Designing a nanobody against an Hpt domain

The target is an Hpt domain-containing protein from Ferruginibacter sp., and the sequence used here may be just one domain of it.

Target sequence: MIIMEQRLFDLSLLEQIDDKGFIAEILVIYLQDTHRELEQMKRASDTGDTGTIYKTAHKLKGSTGMLQANKLCAILNQIEKIAKDGSETCQLHKLVLTALNEFAQLKTALELHLQKMLTAAPAI

The binding site is mostly helical and mixes hydrophobic side chains with charged ones, many of them acidic. The binder is a nanobody (VHH) that meets this surface with its three CDR loops and part of its framework.

Starting nanobody: EVQLVESGGGQVETGGSLRLSCQASGSKIKDFDIAWFRQRPGKEREFVATIRSIFGRKTYGSSVKGRFTISRDNAKSTVYLQMNSLKPEDTAVYYCYAVGGGPHSWGQGTQVTVSS

Computed backbone of the complex, before any changes:
């Protein structure tokens, strides 16, 4: 069996829009929102607020799926399911920390991509 | 911050029409660019339509162009997606997204089912 490295993101969905300025705006907002929402989720996990965790994970799964960031999506999906069921709540805090770590890697990769978008020469 | 609620989904026969709504609260919809996406069962997500805030430019995905129309009613803080000539392949969960909307920029989705 060949083990394939999972890509951090894939922008093929957003590229259907055919508006690079809009795509860049979406990515910048995604990075800001996701950081804030993951920190909020971490605070909710400290207080056992599984309702907030569920709602936040569901929202972030949707926006993260738009980038096909499959590693982070998988973690958010696990968080969402556990928070919905209310079982295994001790696991939620560890998963939220795992999501924060994965997001840090995704953020670095997306920021590099944004830099390339801004420095690309038109119609070279 | 903005909160988005999609509505207007449902079941309709092939050739029928539905109008989806994306209603904003907490902020005015006119301040945001709005995009509709959809995800068909077992398929990758795909782009449906956008409406830009400043100049009202509209863009459509190739599979819906000519059949779907996006519009905005700023007085009602709502963006609409008018879907005509519906086909079974339009069966999907439809999501709206507001760019610049802060932590509540995605809706929860609304199901559209087109029966043959």
């Amino acid at each position: 069996m060949i083990i394939m490295e999972q890509r951090l993101f894939d922008l093929s969905l957003l590229e259907q829009i055919d508006d690079k300025g809009f795509i860049a705006e979406i990515l910048v907002i995604y990075l800001q929102d996701t950081h804030r929402e993951l920190e909020q989720m971490k605070r909710a996990s400290d207080t056992g607020d599984t309702g907030t965790i569920y709602k936040t994970a569901h929202k972030l799964k949707g926006s993260t799926g738009m980038l096909q960031a499959n590693k982070l999506c998988a973690i958010l999906n696990q968080i969402e399911k556990i928070a919905k069921d209310g079982s295994e709540t001790c696991q939620l805090h560890k998963l939220v920390l795992t999501a924060l770590n994965e997001f840090a890697q995704l953020k670095t990769a997306l920021e590099l991509h944004l830099q390339k978008m801004l420095t690309a020469a038109p119609a070279i | 911050e903005v909160q988005l609620v999609e509505s207007g989904g449902g079941q309709v026969e092939t050739g029928g029409s539905l109008r989806l709504s994306c209603q904003a609260s907490g902020s005015k919809i006119k301040d945001f660019d709005i995009a509709w996406f959809r995800q068909r069962p077992g398929k990758e997500r795909e782009f449906v339509a956008t409406i830009r805030s400043i100049f009202g430019r509209k863009t459509y995905g190739s599979s819906v162009k000519g059949r779907f129309t996006i519009s905005r009613d700023n007085a009602k803080s709502t963006v609409y997606l008018q879907m005509n000539s519906l086909k079974p392949e339009d069966t999907a969960v439809y999501y709206c997204y507001a760019v610049g909307g802060g932590p509540h920029s995605w809706g929860q989705g609304t199901q559209v089912t087109v029966s043959s």

Residues are numbered sequentially along each chain, not by an antibody scheme. All structures and effects are computed rather than measured, and come from comparing predicted interfaces.

At the start, binder framework residues Phe37, Arg45, Phe47 and Trp106 cover a surface that includes target Leu13, Ile17 and Met66. Target Phe22 touches residues from all three CDRs, while binder Arg52 and Arg57 pair with nearby acids. Each variant is made from the best design so far, called the current lead, and compared with it.

1. The CDR3 substitution p.His104Glu is expected to leave affinity about the same. The histidine hydrogen-bonds to target Lys59, whereas the glutamate bonds to target His58, and binder Glu1 picks up a salt bridge with Lys59. One set of polar contacts seems to replace another of similar worth. The starting design remains the current lead.

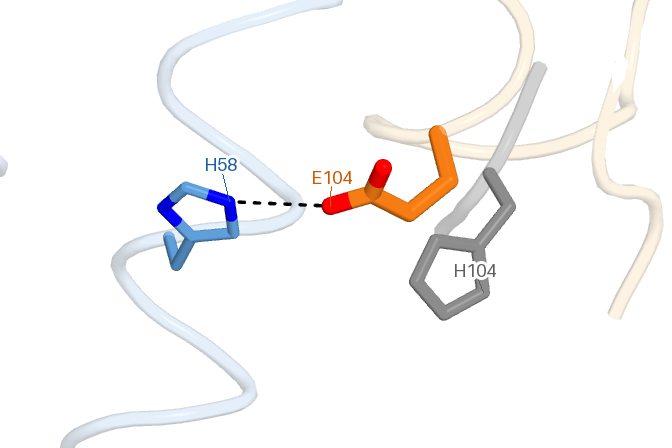
The p.His104Glu site near target His58, with the old binder laid onto the new pose, the old side chain in gray, the new one in orange and the target in blue. These views use one predicted model apiece and draw its polar contacts as dashes; only those that persist from model to model count as bonds in the text.

2. In CDR2, p.Arg52Phe is expected to reduce affinity greatly. Arginine forms salt bridges with target Asp19 and Glu25 while resting against target Phe22. A phenyl ring offers packing but no charge, so the missing ion pairs are the likely cause. The variant cannot be placed reliably on the target and is dropped.

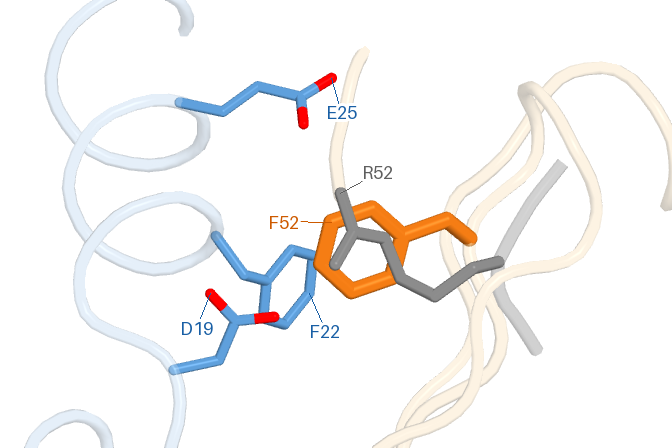
The p.Arg52Phe substitution with target Asp19, Phe22 and Glu25.

3. Combining p.Asp33Arg in CDR1 with p.Tyr97Phe and p.Gly100Thr in CDR3 is expected to reduce affinity. In the current lead, binder Asp33 touches target Phe22 near the like-charged Glu25, binder Tyr97 lies against target Met66, and binder Gly100 grazes target Ile29. Reversing the charge beside an acid looks attractive, but the new binding geometry is uncertain and no single substitution can be blamed. None is kept.

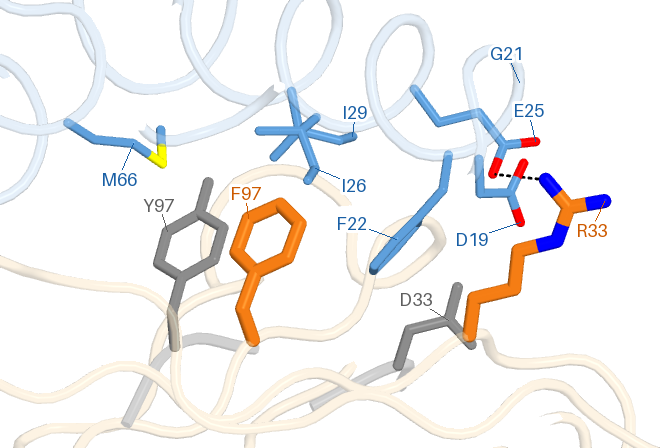
The p.Asp33Arg and p.Tyr97Phe substitutions amid target residues including Phe22, Glu25 and Met66.

4. Reduced affinity is the prediction for p.Arg52Asn in CDR2. Asparagine is polar, but it is neutral and probably too short to span target Asp19 and Glu25 as arginine does. No dependable arrangement of the complex emerges, and Arg52 stays. Polarity alone does not appear to be enough here.

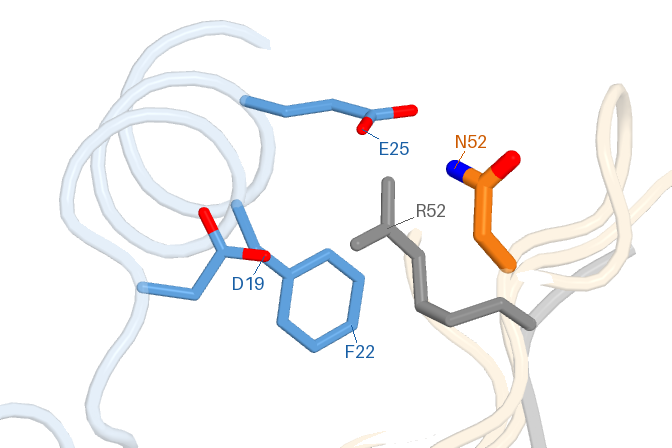
Target Asp19, Phe22 and Glu25 around p.Arg52Asn.

5. With p.Gly102Arg in CDR3, little change in affinity is expected. Glycine only brushes target Asp33, while arginine leans on target Lys59 and brings two positive charges together. The added packing and the repulsion may cancel, and the substitution is not carried forward.

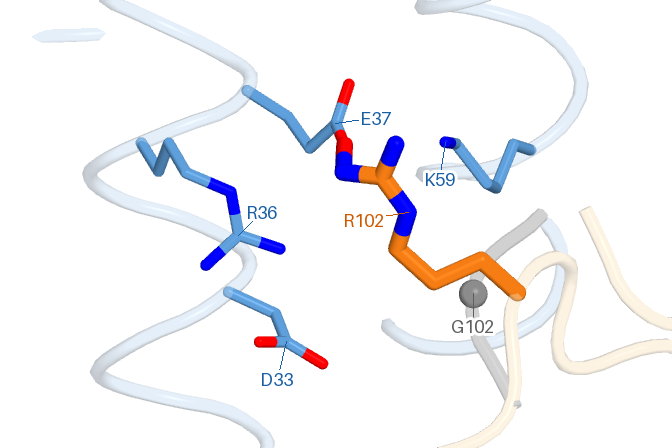
The p.Gly102Arg site with target Asp33, Arg36, Glu37 and Lys59, the old binder superimposed on the new pose.

6. The CDR3 variant p.Gly100Phe is expected to bind about as well as the current lead. The ring turns a glancing contact with target Ile29 into real packing, but the nanobody also shifts on the target. Making room for the ring may offset the hydrophobic gain. Gly100 is retained.

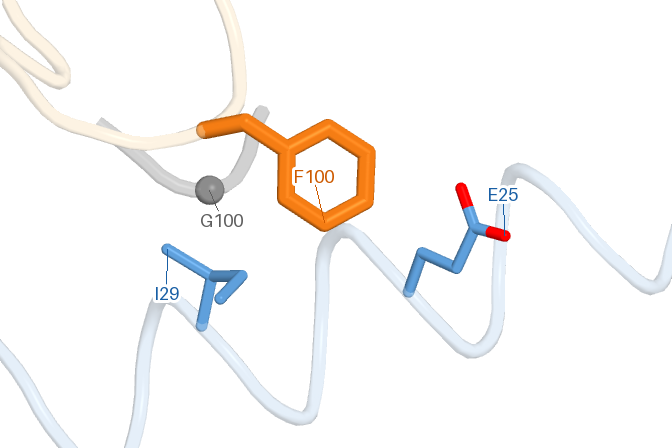
The p.Gly100Phe substitution beside target Glu25 and Ile29.

7. Together, p.Arg52His in CDR2 and p.Gly100Val and p.Gly102Asp in CDR3 are expected to reduce affinity. The two glycines make only faint contact with target Ile29 and Asp33, whereas the arginine bridges target Asp19 and Glu25. A shorter, mostly neutral histidine is a plausible culprit, given the earlier results at position 52. Its effect is not isolated, however, and the new contacts are unresolved. The current lead stands.

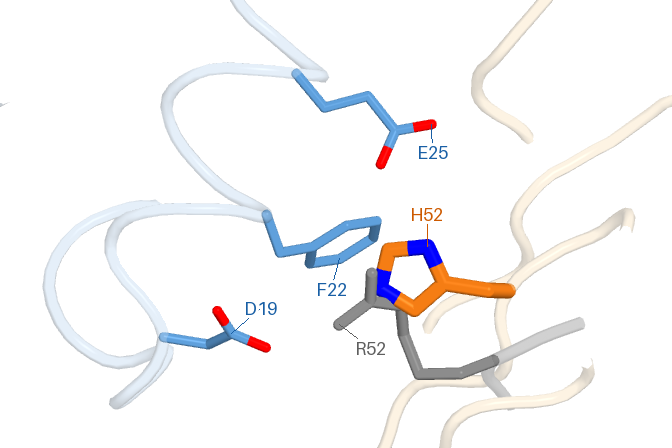
A view of p.Arg52His with target Asp19, Phe22 and Glu25.

8. The CDR2 substitution p.Thr50Ile is expected to reduce affinity. Threonine sits against target Ile17 and Phe22, which might seem to invite a more hydrophobic residue. Yet the variant has no trustworthy placement, perhaps because the space is too tight for isoleucine or because the hydroxyl helps support the binder's local structure. Thr50 stays.

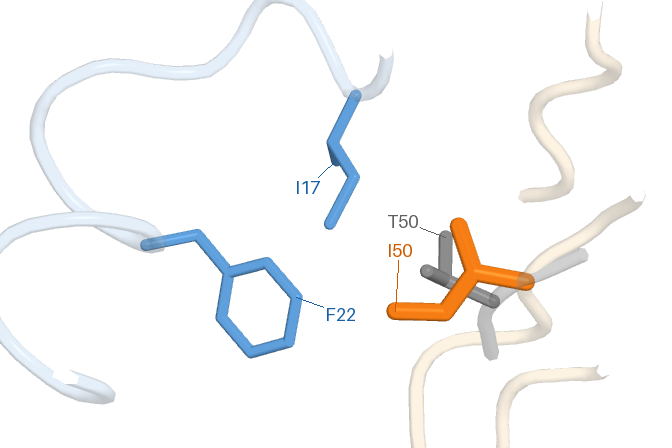
The p.Thr50Ile substitution next to target Ile17 and Phe22.

9. For p.Arg52Tyr in CDR2, a large reduction in affinity is expected. Tyrosine has a ring and a hydroxyl, but it cannot reproduce the salt bridges to target Asp19 and Glu25, and its own contacts are uncertain. The variant is discarded. Both large aromatics fare worse than asparagine, suggesting that rigid bulk adds to the cost of losing the charge.

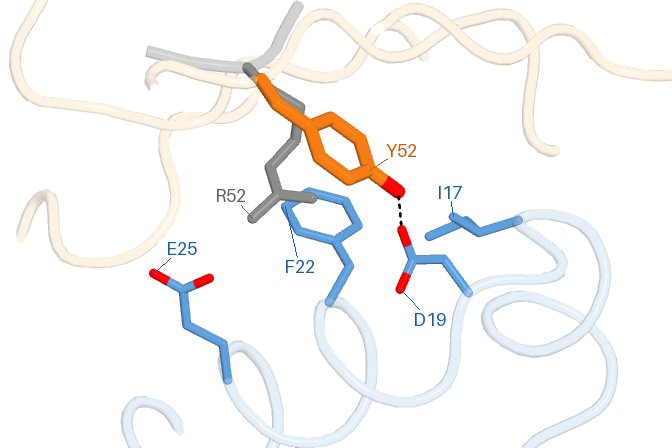
Target Ile17, Asp19, Phe22 and Glu25 around p.Arg52Tyr.

10. In CDR1, p.Asp33Ile is expected to be roughly neutral for affinity. Isoleucine lies against target Phe22 and Glu25 without aspartate's charge repulsion. The nanobody moves, so that binder Arg45 gains a backbone hydrogen bond with target Gln16 and binder Trp106 reaches target Leu13. In exchange, binder Arg52 loses its bridge to target Asp19, and binder Val99 leaves target Phe22. Gains and losses apparently balance, and Asp33 is retained.

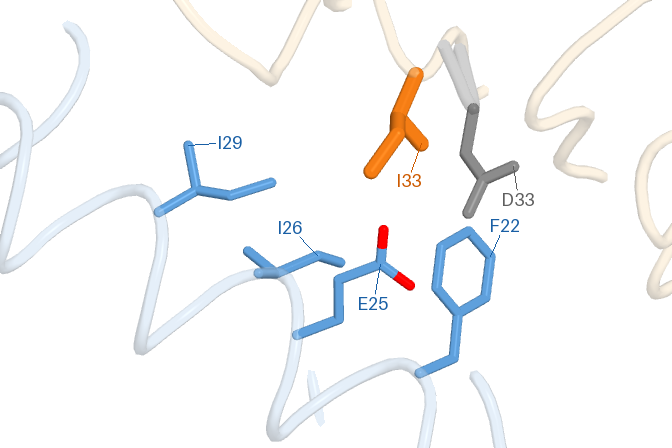
The p.Asp33Ile site with target Phe22, Glu25, Ile26 and Ile29.

11. Combining p.Ser53Arg and p.Lys58Thr in CDR2 with p.Gly102Ser in CDR3 is expected to enhance affinity. Binder Ser53 has no stable partner, but Arg53 forms a salt bridge with target Glu25. Position 58 makes no lasting contact either way, and binder Ser102 only skims target Asp33 and Arg36. Binder His104 also gains packing against target Tyr30 and Ser63. Extra positive charge at the acidic patch is an appealing explanation, although the contributions cannot be separated. This variant becomes the current lead, with all three substitutions.

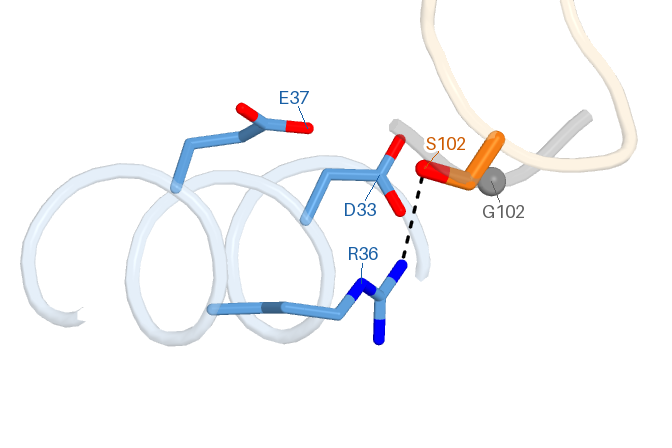
The p.Gly102Ser substitution near target Asp33, Arg36 and Glu37.

12. A variant carrying p.Ile34Met in CDR1, p.Ile54Val in CDR2 and p.His104Pro in CDR3 is expected to have reduced affinity. Positions 34 and 54 make no consistent target contact before or after. His104 nestles against target Ile29, Tyr30 and Ser63, whereas proline scarcely reaches Ile29. That lost packing may explain the decline, though the other substitutions could alter loop shape. None is adopted.

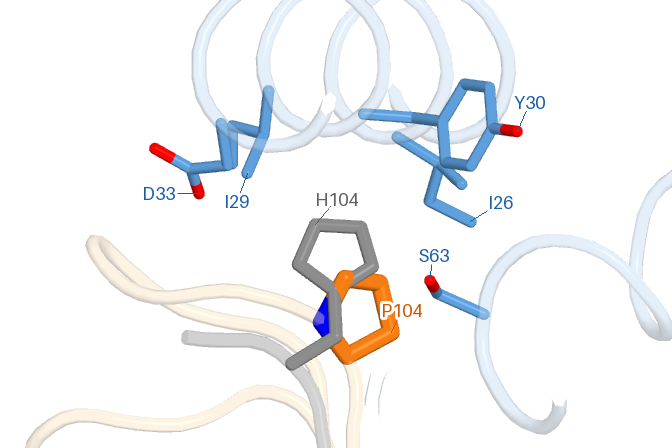
The p.His104Pro site with target Ile26, Ile29, Tyr30, Asp33 and Ser63.

13. The CDR2 substitutions p.Thr50Ile, p.Arg53Leu and p.Arg57Gln are together expected to reduce affinity sharply. They remove the charges that pair with target Glu25 and Asp19, and put isoleucine against target Ile17 and Phe22, a change already unfavorable alone. The complex cannot be modelled with confidence, so each one's share of the loss is unknown. The current lead is unchanged.

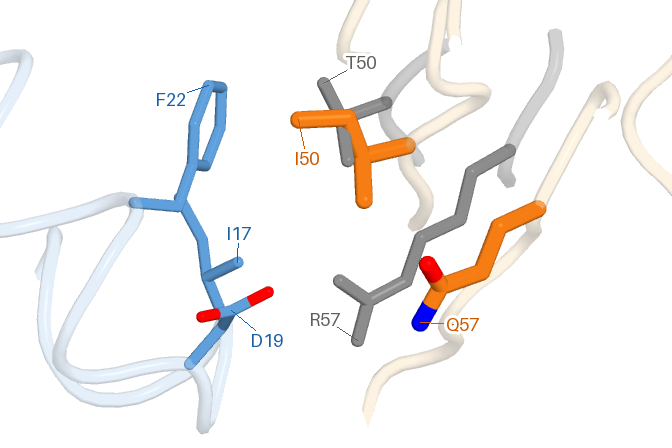
The p.Thr50Ile and p.Arg57Gln substitutions with target Ile17, Asp19 and Phe22.

14. Affinity is expected to hold steady with p.Arg57His in CDR2. The salt bridge to target Asp19 disappears, and histidine finds no regular partner. This ion pair seems dispensable, possibly because binder Arg52 can engage the same acid. With nothing gained, Arg57 remains.

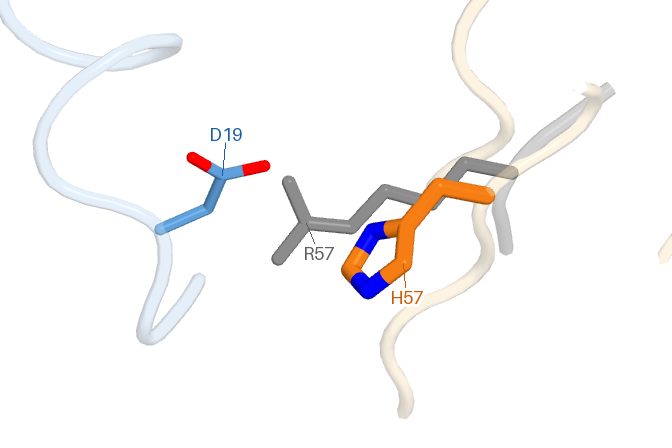
The p.Arg57His substitution and target Asp19.

15. In CDR3, p.Ser102Ala is expected to make little difference to affinity. Serine lightly touches target Asp33 and Arg36, and alanine keeps only the marginal contact with Asp33. The hydroxyl appears to contribute little in this setting, and the current lead keeps Ser102.

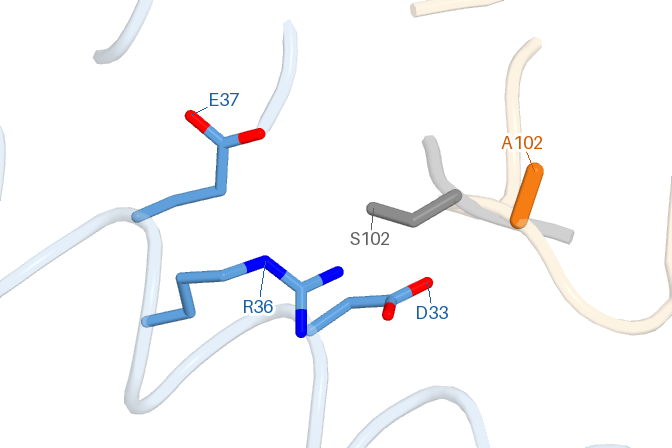
Target Asp33, Arg36 and Glu37 around p.Ser102Ala.

16. The CDR3 substitution p.Pro103Ser is expected to enhance affinity greatly. Proline rests on target Lys59, while serine merely grazes target Ile29, so its own contacts do not explain the gain. Nearby, binder Val99 gains packing against target Ile29, and binder Ser102 forms a backbone hydrogen bond with target Arg36. Meanwhile, binder Phe37 and His104 lose contact with target Met66 and Ser63, respectively, and binder Trp106 loses a hydrogen bond to the backbone of target Gly62. Releasing proline's backbone constraint may let the loop settle more favorably. The variant becomes the current lead.

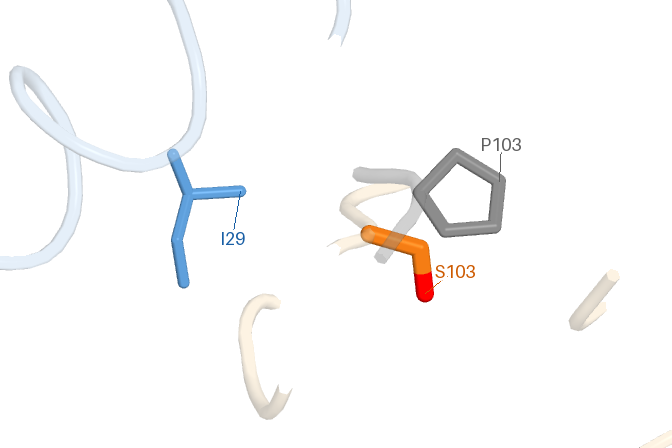
The p.Pro103Ser site and target Ile29, with the old binder overlaid on the new pose.

The best design overall carries p.Ser53Arg, p.Lys58Thr, p.Gly102Ser and p.Pro103Ser. Its interface is modelled with confidence, and its predicted affinity is far better than that of the starting nanobody.

Final nanobody: EVQLVESGGGQVETGGSLRLSCQASGSKIKDFDIAWFRQRPGKEREFVATIRRIFGRTTYGSSVKGRFTISRDNAKSTVYLQMNSLKPEDTAVYYCYAVGGSSHSWGQGTQVTVSS

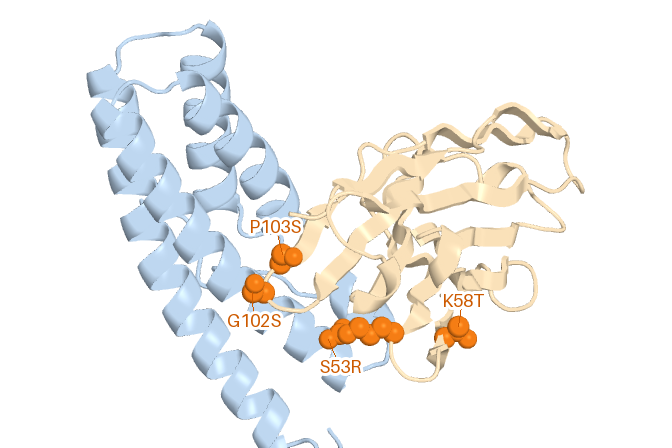
The whole final complex, with the target in pale blue, the binder in pale orange and the side chains that differ from the start as orange spheres.

The predictions favor a binder that brings long, positively charged side chains to target Asp19 and Glu25. Binder Arg52 is central, reaching both acids while lying against target Phe22, and every variant that replaces it fares worse. Binder Arg53 adds a salt bridge as part of a favorable combination, whereas position 57 tolerates histidine.

The modelled hydrophobic contacts rest on binder Thr50 against target Ile17 and Phe22, and on binder Val99 against target Phe22, Ile26 and Ile29. The binder's aromatic Phe37, Phe47, Tyr97 and Trp106 cover target Leu13, Ile17 and Met66, although none is tested alone. In CDR3, the predictions favor serine over proline at 103 and support keeping His104, which in the final design meets target Ile29 and Tyr30 and hydrogen-bonds to target Asp33.

The same predictions argue against neutral or aromatic residues at binder position 52, isoleucine at 50 and, less certainly, proline at 104. Adding bulk with phenylalanine at 100 or arginine at 102 creates new contacts but brings no expected gain in affinity.